Biochemist: One helix of this target shows a cysteine to its binder, a small, mildly greasy residue with alanines close by and a glutamine near it. The target is 4a-hydroxytetrahydrobiopterin dehydratase from Limnobacter, perhaps a single domain of it, and the starting binder is a nanobody. Here are both chains, each numbered straight through from its first residue.

Target: MKTPRPPSDWEGEKCRHITAKDQWSLSEIQAQLALFDGWSVQTSAQEGKALSLWRSWQPGQFGAVKAMVDCTCQLADQEDHHPEVTFSYGAIEVHWSTHSAGGISDNDWICAAKLDRLFKGLNSVET
Starting nanobody: QVQLAETGGGLVQPGGARTLSCAASESIGFIQKMGWYRQAPGKPRELVAEIIGGDYTRYGDSLKGRFTISRDNAANTVNLQMNNLAPEDTALYYCNAFSLTRLGVGDYWGQGTQVTVSS

The two are predicted to dock like this:
């Protein structure tokens, strides 16, 4: 069983090769989510299977949304792990999942933690 | 690791203009946010201007219209054009960068360059 770790621990890791044995169970995900404020797990309605980790932000201006989308893309390319991104004039939503795991892996937590830190740095005291 | 070097400070007369430049040791195209802060004696450091991504800019509340931040990709610098300078603009001006690193994210500061506005 995987032990919950704070986002700061995940920020120091790099995404790696993932196989099906690396999949997180829903109970493990729920325990880990307690340390990831603002993030949720998307589950399949039929099986209750974890499909993605997701979070949304509402900076309220398209210029800021575009900057956040661009930064998300840069993180994804750096980690070689890519999310699904949905955005509008004032909002951005990001989903992390790992196809080779069939669900959620360490890579999804690494990228969620790094994205949180990245976006916090963009929208700190000056936003 | 990103290293930042400020240039362009010095003594200037009231009403004058000055351009500060910040050179980065990494390509600025891969730095997520760069900006300028200033600190006058006895005051907290405050935001002057910042640029996020390619072209999203924000300015300190009282500085918009007199100061302009821009990227110069050819010189690999982020520049602050300051116009109509007043004694209140006297401060140590710091370049700041926020970027992804191999280990996560990093927040980097230059040593600062002094701008002194006096008659």
């Amino acid at each position: 069983m995987k032990t919950p770790r704070p986002p700061s621990d995940w920020e120091g890791e790099k995404c790696r090769h993932i196989t099906a044995k690396d999949q997180w169970s829903l109970s493990e995900i729920q325990a880990q989510l307690a340390l990831f404020d603002g993030w949720s797990v998307q589950t399949s309605a039929q099986e209750g299977k974890a499909l993605s980790l997701w979070r949304s932000w509402q900076p309220g201006q398209f210029g800021a949304v575009k900057a956040m989308v661009d930064c998300t893309c840069q993180l994804a390319d750096q980690e070689d792990h890519h999310p699904e991104v949905t955005f509008s004039y004032g909002a951005i939503e990001v989903h992390w999942s790992t196809h080779s795991a069939g669900g959620i892996s360490d890579n999804d937590w690494i990228c969620a933690a790094k994205l949180d830190r990245l976006f916090k740095g963009l929208n700190s005291v000056e936003t | 690791q990103v290293q930042l070097a400020e240039t362009g400070g010095g003594l200037v007369q009231p009403g004058g203009a000055r351009t500060l430049s910040c050179a980065a040791s990494e390509s600025i195209g891969f730095i997520q946010k760069m900006g300028w802060y200033r600190q006058a004696p006895g005051k907290p450091r405050e935001l002057v201007a910042e640029i996020i991504g390619g072209d999203y800019t924000r300015y300190g509340d009282s500085l918009k219209g007199r100061f302009t931040i821009s990227r110069d990709n050819a010189a690999n610098t982020v520049n602050l054009q300051m116009n109509n300078l007043a004694p209140e603009d006297t401060a140590l001006y710091y370049c700041n960068a926020f970027s992804l690193t191999r280990l996560g994210v990093g927040d980097y500061w230059g040593q600062g360059t002094q701008v002194t506005v006096s008659s």

Structural biologist: That cysteine is Cys71. In the starting model, the binder's Gln32, in CDR1, packs against it and against the target's Leu118. Keep in mind that nothing here has been tested at the bench: the structures and the verdicts on binding are all computed.

Biochemist: Then let's begin there. Is predicted binding impaired by Gln32Asn?

Structural biologist: Yes, severely impaired. Gln32 starts out packed on Cys71 and Leu118, with a hydrogen bond to the target's Gln74. Asn carries the same amide on a shorter side chain, but the model finds no dependable placement for this candidate, so there are no new contacts to explain the drop. Gln32 stays.

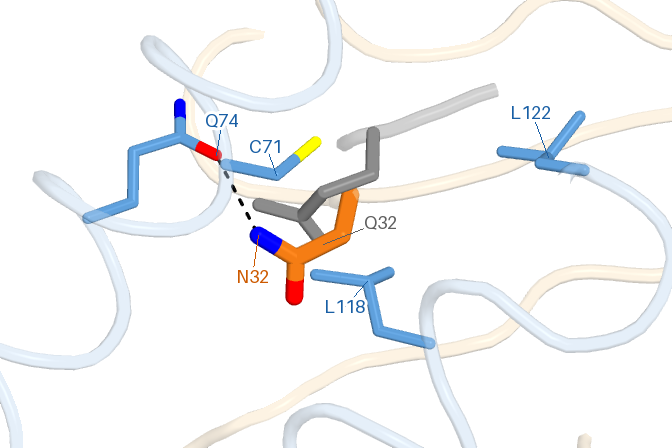
Close-up of Gln32Asn, with the old side chain in gray, the new one in orange, and the target's Cys71, Gln74, Leu118 and Leu122 in blue. Dashes in these pictures mark polar contacts in a single prediction; only those that persist from model to model count as bonds in the text.

Biochemist: Could you give me your best estimate of whether Glu50Asn, in CDR2, strengthens, weakens or preserves binding to the target?

Structural biologist: Weakens, by this computed estimate. Glu50 has no steady partner on the target, while Asn50 just grazes Ser124. Nearby, the binder's Arg58 gains a hydrogen bond to the backbone of Ser124. Over in CDR3, though, Leu100 no longer packs on Gln74, and Thr101 loses its backbone hydrogen bond to Gln78. My inference is that the CDR3 losses outweigh the gains. Glu50 stays.

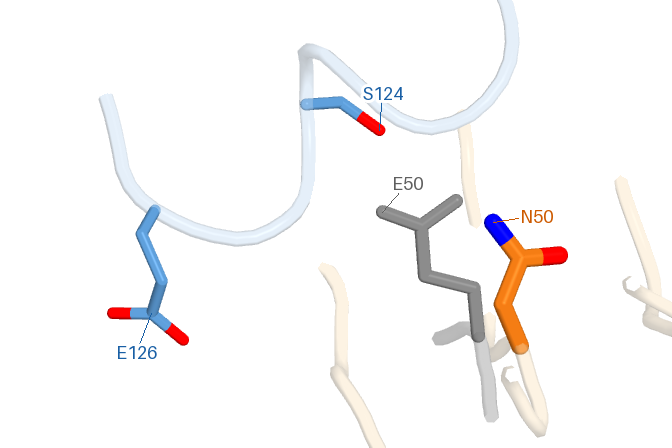
Close-up of Glu50Asn with the target's Ser124 and Glu126.

Biochemist: With Gly53Ala + Tyr56Phe, both in CDR2, is binding to the target tightened or loosened?

Structural biologist: Loosened, by the look of the model. Gly53 has no steady contact at first, and Ala53 packs on the target's Ala67. Tyr56 hydrogen-bonds to Gln61 and packs on Gly63 and Ala64. Phe56 keeps that packing and also leans on Gln61, but without a hydroxyl it can't make the hydrogen bond. That loss may matter, yet the two mutations came together, so neither can be blamed alone. The best design so far is still the starting one.

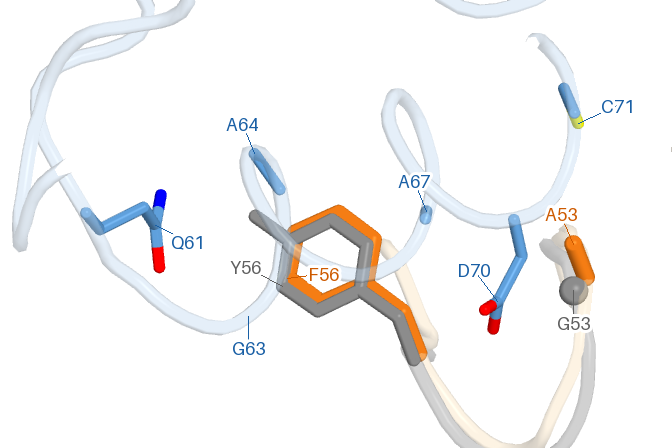
Close-up of Gly53Ala and Tyr56Phe with the target's Gln61, Gly63, Ala64, Ala67, Asp70 and Cys71.

Biochemist: Is predicted binding impaired by Tyr56Phe + Thr57Lys, also in CDR2?

Structural biologist: No, it's preserved, about level with the best design so far. Phe56 again swaps the hydrogen bond to Gln61 for packing on it, and still covers Gly63 and Ala64. Residue 57 has no steady target contact as Thr or as Lys. So losing the Tyr56 hydroxyl need not be costly, which casts some suspicion on Ala53 in the previous candidate. It's only suspicion, since Lys57 could be compensating here. With no gain, neither mutation is carried forward.

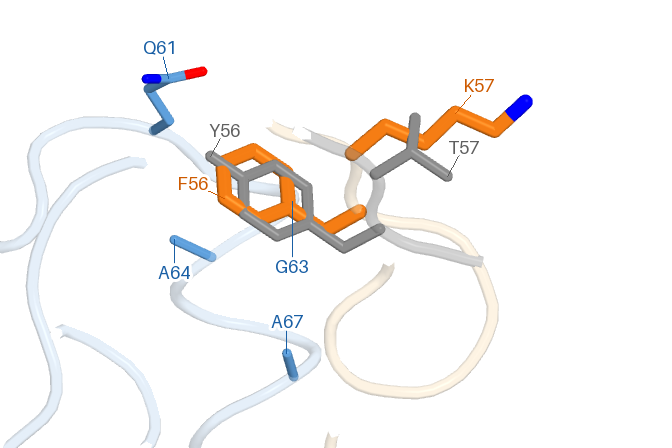
Close-up of Tyr56Phe and Thr57Lys with the target's Gln61, Gly63, Ala64 and Ala67.

Biochemist: Could you give me your best estimate of whether Lys33Leu + Glu50Lys, one in CDR1 and one in CDR2, strengthens, weakens or preserves binding?

Structural biologist: Weakens, and by a large margin in the prediction. The Lys33 side chain hydrogen-bonds to the backbone of the target's Gly121, something a Leu side chain cannot do. Glu50 had no steady contact, and Lys50 reverses its charge. The model can't settle on a pose for the pair, so the lost hydrogen bond is a plausible contributor, but the two effects can't be separated. Both original residues stay.

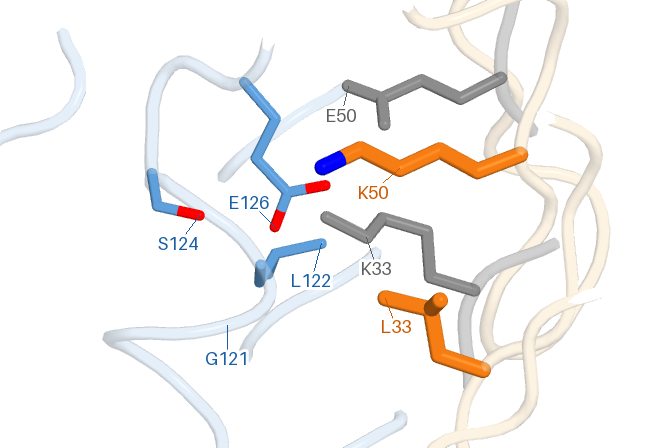
Close-up of Lys33Leu and Glu50Lys with the target's Gly121, Leu122, Ser124 and Glu126.

Biochemist: With Leu100Val, in CDR3, is binding to the target tightened or loosened?

Structural biologist: Tightened, and strongly, in the prediction. Leu100 packs on the target's Gln74, Leu75 and Leu118. The whole pose then shifts, and Val100 packs on Lys114, Arg117 and Leu118 instead. Tyr56 now reaches Ala67, Thr101 packs on Gln78, and Arg102 packs on Lys14. In exchange, Gln32 gives up its hydrogen bond to Gln74, and Thr101 its backbone hydrogen bond to Gln78. Perhaps the smaller side chain lets the loop settle differently. This mutation acts alone, so the gain is its own, and Val100 is carried forward.

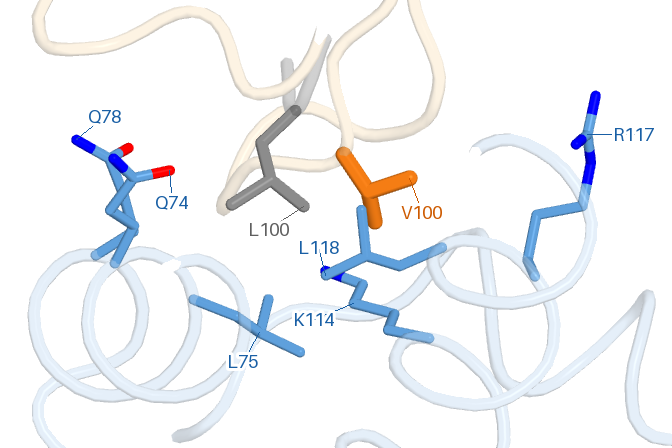
Close-up of Leu100Val with the target's Gln74, Leu75, Gln78, Lys114, Arg117 and Leu118.

Biochemist: Working from the Val100 design, is predicted binding impaired by Gln32Asn + Ile52Val, in CDR1 and CDR2?

Structural biologist: Not at all; it's enhanced. Asn32 packs on Cys71 and Leu118 as Gln32 did, and adds a hydrogen bond to Gln74. Val52 keeps Ile52's packing on Ala67 and Leu122. Elsewhere, the Lys33 side chain gains the backbone of Asn123, Tyr37 gains the backbone of Val125, and Arg45 makes a backbone hydrogen bond to Thr127. Arg102 loses hydrogen bonds to Cys15 and Lys114.

Biochemist: But Asn32 did badly before.

Structural biologist: In the starting design, yes. Its surroundings now differ, with Val100 and Val52 both present, so the residue's value appears to depend on context. The pair can't be split, and both mutations are carried forward.

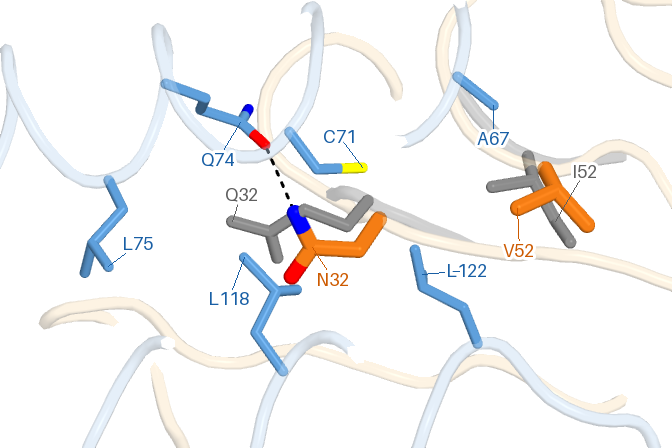
Close-up of Gln32Asn and Ile52Val with the target's Ala67, Cys71, Gln74, Leu75, Leu118 and Leu122.

Biochemist: Could you give me your best estimate of whether Gly29Ser + Leu103Asp, in CDR1 and CDR3, strengthens, weakens or preserves binding?

Structural biologist: Strengthens, by this computed estimate. Residue 29 makes the same backbone hydrogen bond to the target's Gln74 as Gly or as Ser. Leu103 had no steady contact, whereas Asp103 forms a salt bridge with Lys14. Arg102 also regains its hydrogen bonds to the backbone of Cys15 and, through its own backbone, to Lys114, while its side chain lets go of the backbone of Gln78. Pairing opposite charges at Lys14 is the likelier source of the gain, though the two mutations weren't separated. Both are carried forward.

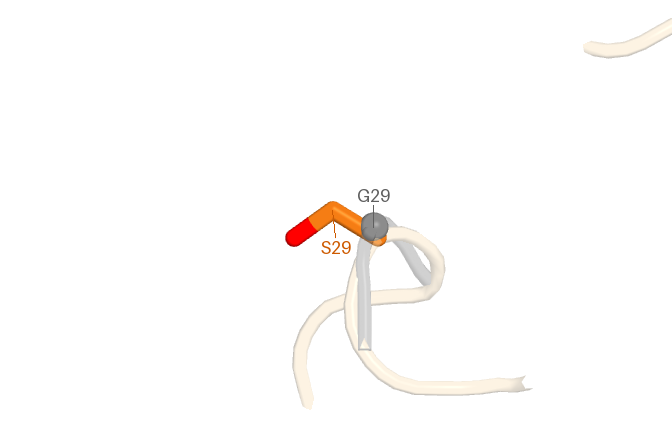
Close-up of Gly29Ser, where no target residue lies close enough to be drawn.

Biochemist: With Asn32Tyr + Phe98Tyr, in CDR1 and CDR3, is binding to the target tightened or loosened?

Structural biologist: Loosened, and badly, in the prediction. Asn32 had its packing on Cys71 and Leu118 and its hydrogen bond to Gln74, while Phe98 packed on Leu118 and Gly121. With both as Tyr, the model offers no trustworthy pose. Tyr is much bulkier than Asn and may not fit at 32, but the added hydroxyl at 98 could also contribute. Asn32 and Phe98 stay.

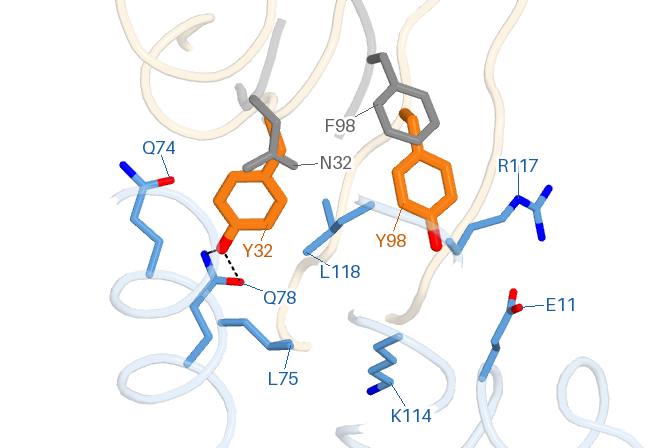
Close-up of Asn32Tyr and Phe98Tyr with the target's Glu11, Gln74, Leu75, Gln78, Lys114, Arg117 and Leu118.

Biochemist: Is predicted binding impaired by Thr101Ser, in CDR3?

Structural biologist: No, it's preserved. Thr101 packs on the target's Gln78, whereas Ser101 makes a backbone hydrogen bond to Lys114. Both residues are small and polar, and one modest contact seems to stand in for the other. As there's no clear gain, Thr101 stays.

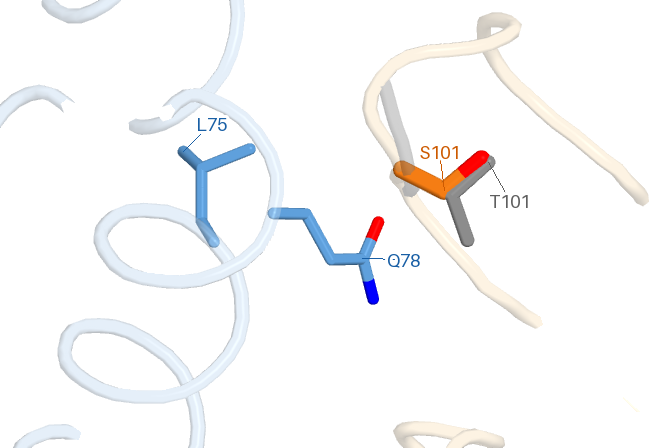
Close-up of Thr101Ser with the target's Leu75 and Gln78.

Biochemist: Could you give me your best estimate of whether Asn96Trp, at the start of CDR3, strengthens, weakens or preserves binding?

Structural biologist: Weakens, by this computed estimate. Asn96 only skims the target's Val125, and Trp96 finds no steady contact at all. The pose moves: the Lys33 side chain picks up the backbones of Leu118 and Lys120 but drops that of Gly121, along with its packing on Leu122. Tyr56 gains Ala67, while Asn32 comes off Cys71. Such a large side chain may be pushing the binder out of its better placement. Asn96 stays.

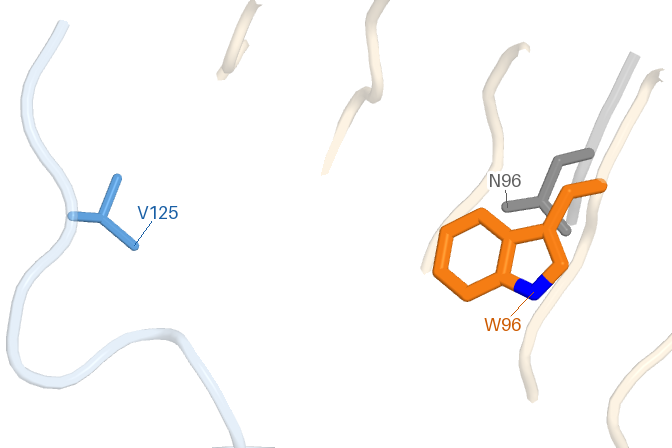
Close-up of Asn96Trp with the target's Val125.

Biochemist: With Thr101His + Asp103Tyr, both in CDR3, is binding to the target tightened or loosened?

Structural biologist: Loosened, by the look of the model. Thr101 packed on Gln78, but His101 merely brushes Gln78 and Lys114. Asp103 held Lys14 in a salt bridge, while Tyr103 packs on that lysine without a charge to offer it. Losing the charge pair probably hurts, but His101 changed at the same time. Thr101 and Asp103 stay.

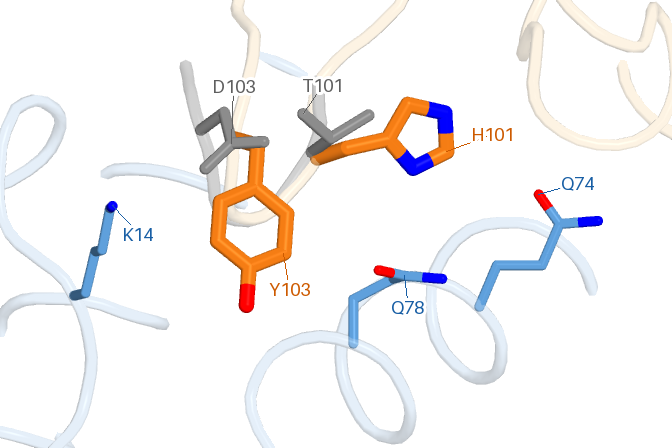
Close-up of Thr101His and Asp103Tyr with the target's Lys14, Gln74 and Gln78.

Biochemist: Is predicted binding impaired by Lys33Tyr + Val100Tyr, in CDR1 and CDR3?

Structural biologist: Yes, heavily impaired. Lys33 had been hydrogen-bonding to the backbones of Gly121 and Asn123 and packing on Leu122. Val100 had been packing on Lys114, Arg117 and Leu118. With two Tyr residues there, no reliable pose emerges, so the contacts can't say which one does the damage. Tyr is far larger than Val, so crowding at 100 is a reasonable guess. Lys33 and Val100 stay.

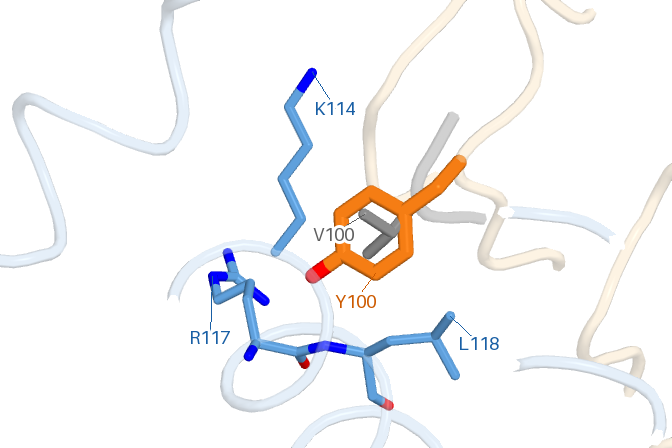
Close-up of Val100Tyr, the variant laid onto the earlier design's pose, with the target's Lys114, Arg117 and Leu118.

Biochemist: Could you give me your best estimate of whether Gly53Ser + Arg102Ile, in CDR2 and CDR3, strengthens, weakens or preserves binding?

Structural biologist: Weakens, and by a large margin in the prediction. Arg102 is heavily engaged: it has a salt bridge with the target's Glu79, packing on Lys14, Gln78 and Glu79, a side-chain hydrogen bond to the backbone of Cys15, and backbone hydrogen bonds to Gln78 and Lys114. Ile102 only touches Gln78 lightly. Val100 also loses Lys114 and Arg117, and Asp103 loses its salt bridge with Lys14. At 53, Gly and Ser both make only faint contacts. The uncharged Ile can't replace the salt bridge, so it's the likelier culprit, though not an isolated one. Gly53 and Arg102 stay.

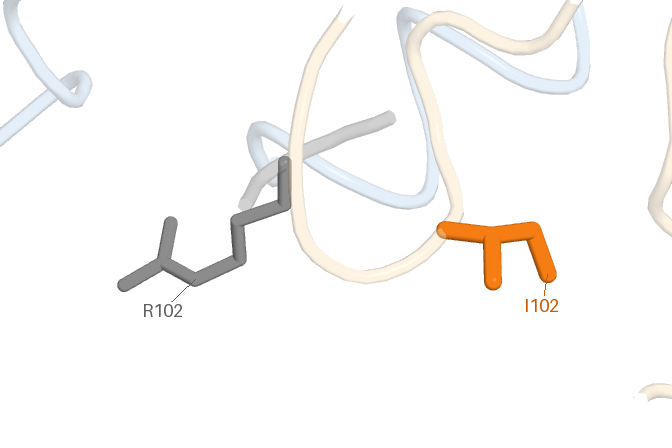
Close-up of Arg102Ile, the old binder laid onto the new pose, where no target residue lies close enough to be drawn.

Biochemist: With Ser29Arg, in CDR1, is binding to the target tightened or loosened?

Structural biologist: Seemingly neither, in the prediction. The contact here is a hydrogen bond from the binder's backbone to Gln74, and it's there with Ser or with Arg. The longer, charged side chain finds no steady partner of its own, which fits the level result. Ser29 stays.

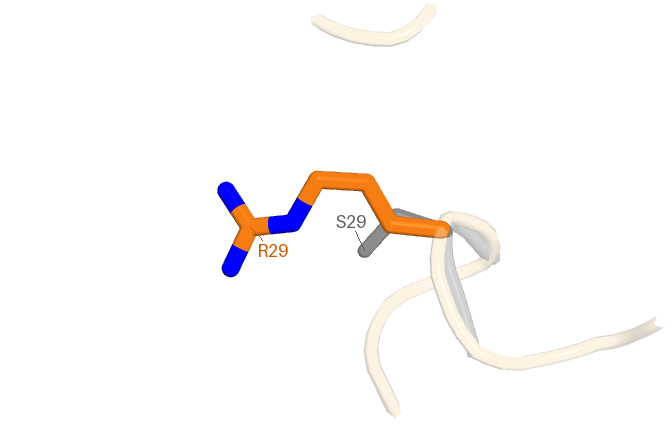
Close-up of Ser29Arg, where no target residue lies close enough to be drawn.

Biochemist: Is predicted binding impaired by Val52Pro + Asp103Trp, in CDR2 and CDR3?

Structural biologist: Yes, greatly impaired. Val52 packs on Ala67 and Leu122, and Pro52 is left with only light touches on both. Trp103 packs on Lys14, but the salt bridge Asp103 made is gone. Weaker packing and a missing charge could each contribute, and this candidate can't apportion the loss. Val52 and Asp103 stay.

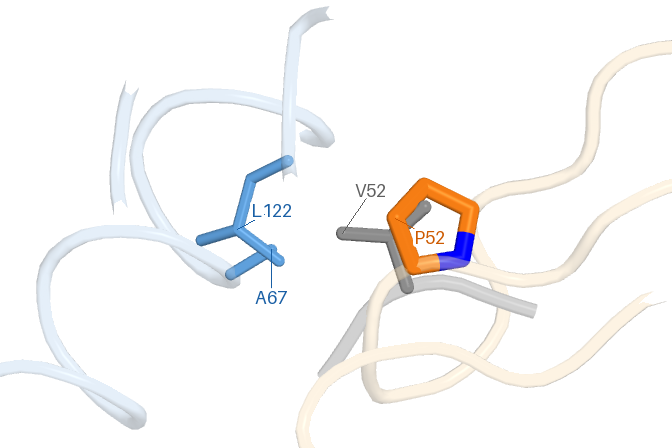
Close-up of Val52Pro with the target's Ala67 and Leu122.

Biochemist: Could you give me your best estimate of whether Asn32Leu + Val100Tyr, in CDR1 and CDR3, strengthens, weakens or preserves binding?

Structural biologist: Weakens, again by a large margin in the prediction. Leu32 packs on Cys71, Gln74 and Leu118 but can't hydrogen-bond to Gln74. Tyr100 packs on Leu75 and Lys114 and makes a backbone hydrogen bond to Gln78, giving up Arg117 and Leu118. The pose shifts: Tyr56 gains Ala67 and Leu122, and the Lys33 side chain trades the backbone of Gly121 for that of Leu118 and stops packing on Leu122. Ser29 loses its hydrogen bond to Gln74. The bulk of Tyr100 may be forcing the shift, but Leu32 could share the blame. Neither is carried forward.

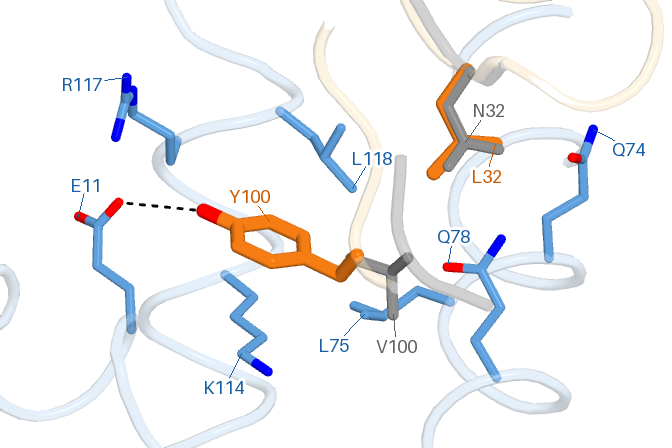
Close-up of Asn32Leu and Val100Tyr, the old binder laid onto the new pose, with the target's Glu11, Gln74, Leu75, Gln78, Lys114, Arg117 and Leu118.

Biochemist: So which design finishes on top?

Structural biologist: The one carrying Gly29Ser, Gln32Asn, Ile52Val, Leu100Val and Leu103Asp. It's predicted to bind far better than the starting nanobody, and its modelled interface is confident.

Final nanobody: QVQLAETGGGLVQPGGARTLSCAASESISFINKMGWYRQAPGKPRELVAEIVGGDYTRYGDSLKGRFTISRDNAANTVNLQMNNLAPEDTALYYCNAFSVTRDGVGDYWGQGTQVTVSS

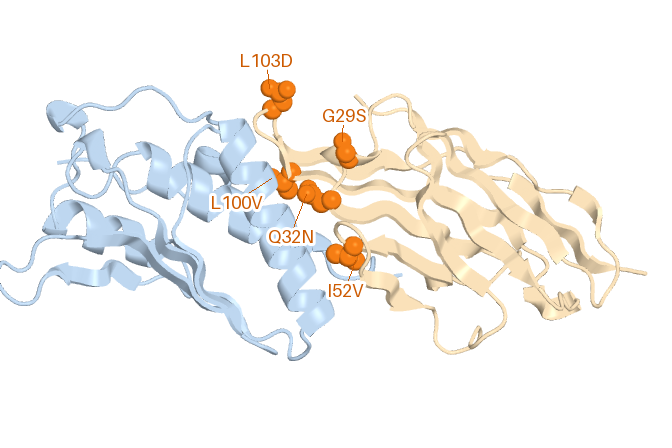
The whole final complex, with the target in pale blue, the binder in pale orange, and the side chains that differ from the start as orange spheres.

Biochemist: What does this target want from a binder?

Structural biologist: The predictions favor a small, branched greasy residue at 100, against Lys114, Arg117 and Leu118. Leu100Val is the clearest lesson, because it was tried alone. Tyr there came out far worse twice, each time with a partner mutation. Val at 52 suits Ala67 and Leu122, and Pro is best avoided, with some doubt because it was paired.

Charge matters at the edge. Arg102 answers Glu79, and Asp103 answers Lys14. Aromatic residues at 103 and Ile at 102 appeared only in losing pairs, so the evidence is suggestive.

In CDR1, Lys33 reaches the target's backbone around Gly121, and both replacements failed in company. Asn32 suits Cys71, Gln74 and Leu118 once the neighboring residues are right, but did poorly in the starting design. Phe98 is worth keeping on Leu118 and Gly121, though its one replacement was paired.

Elsewhere, keep Glu50, since Asn alone weakened predicted binding, and avoid Trp at 96. Positions 29 and 101 are more forgiving: Arg29 and Ser101 each left the prediction about level. At 56, an aromatic ring seems to be what counts, as Phe could replace Tyr without clear loss, at least alongside Lys57.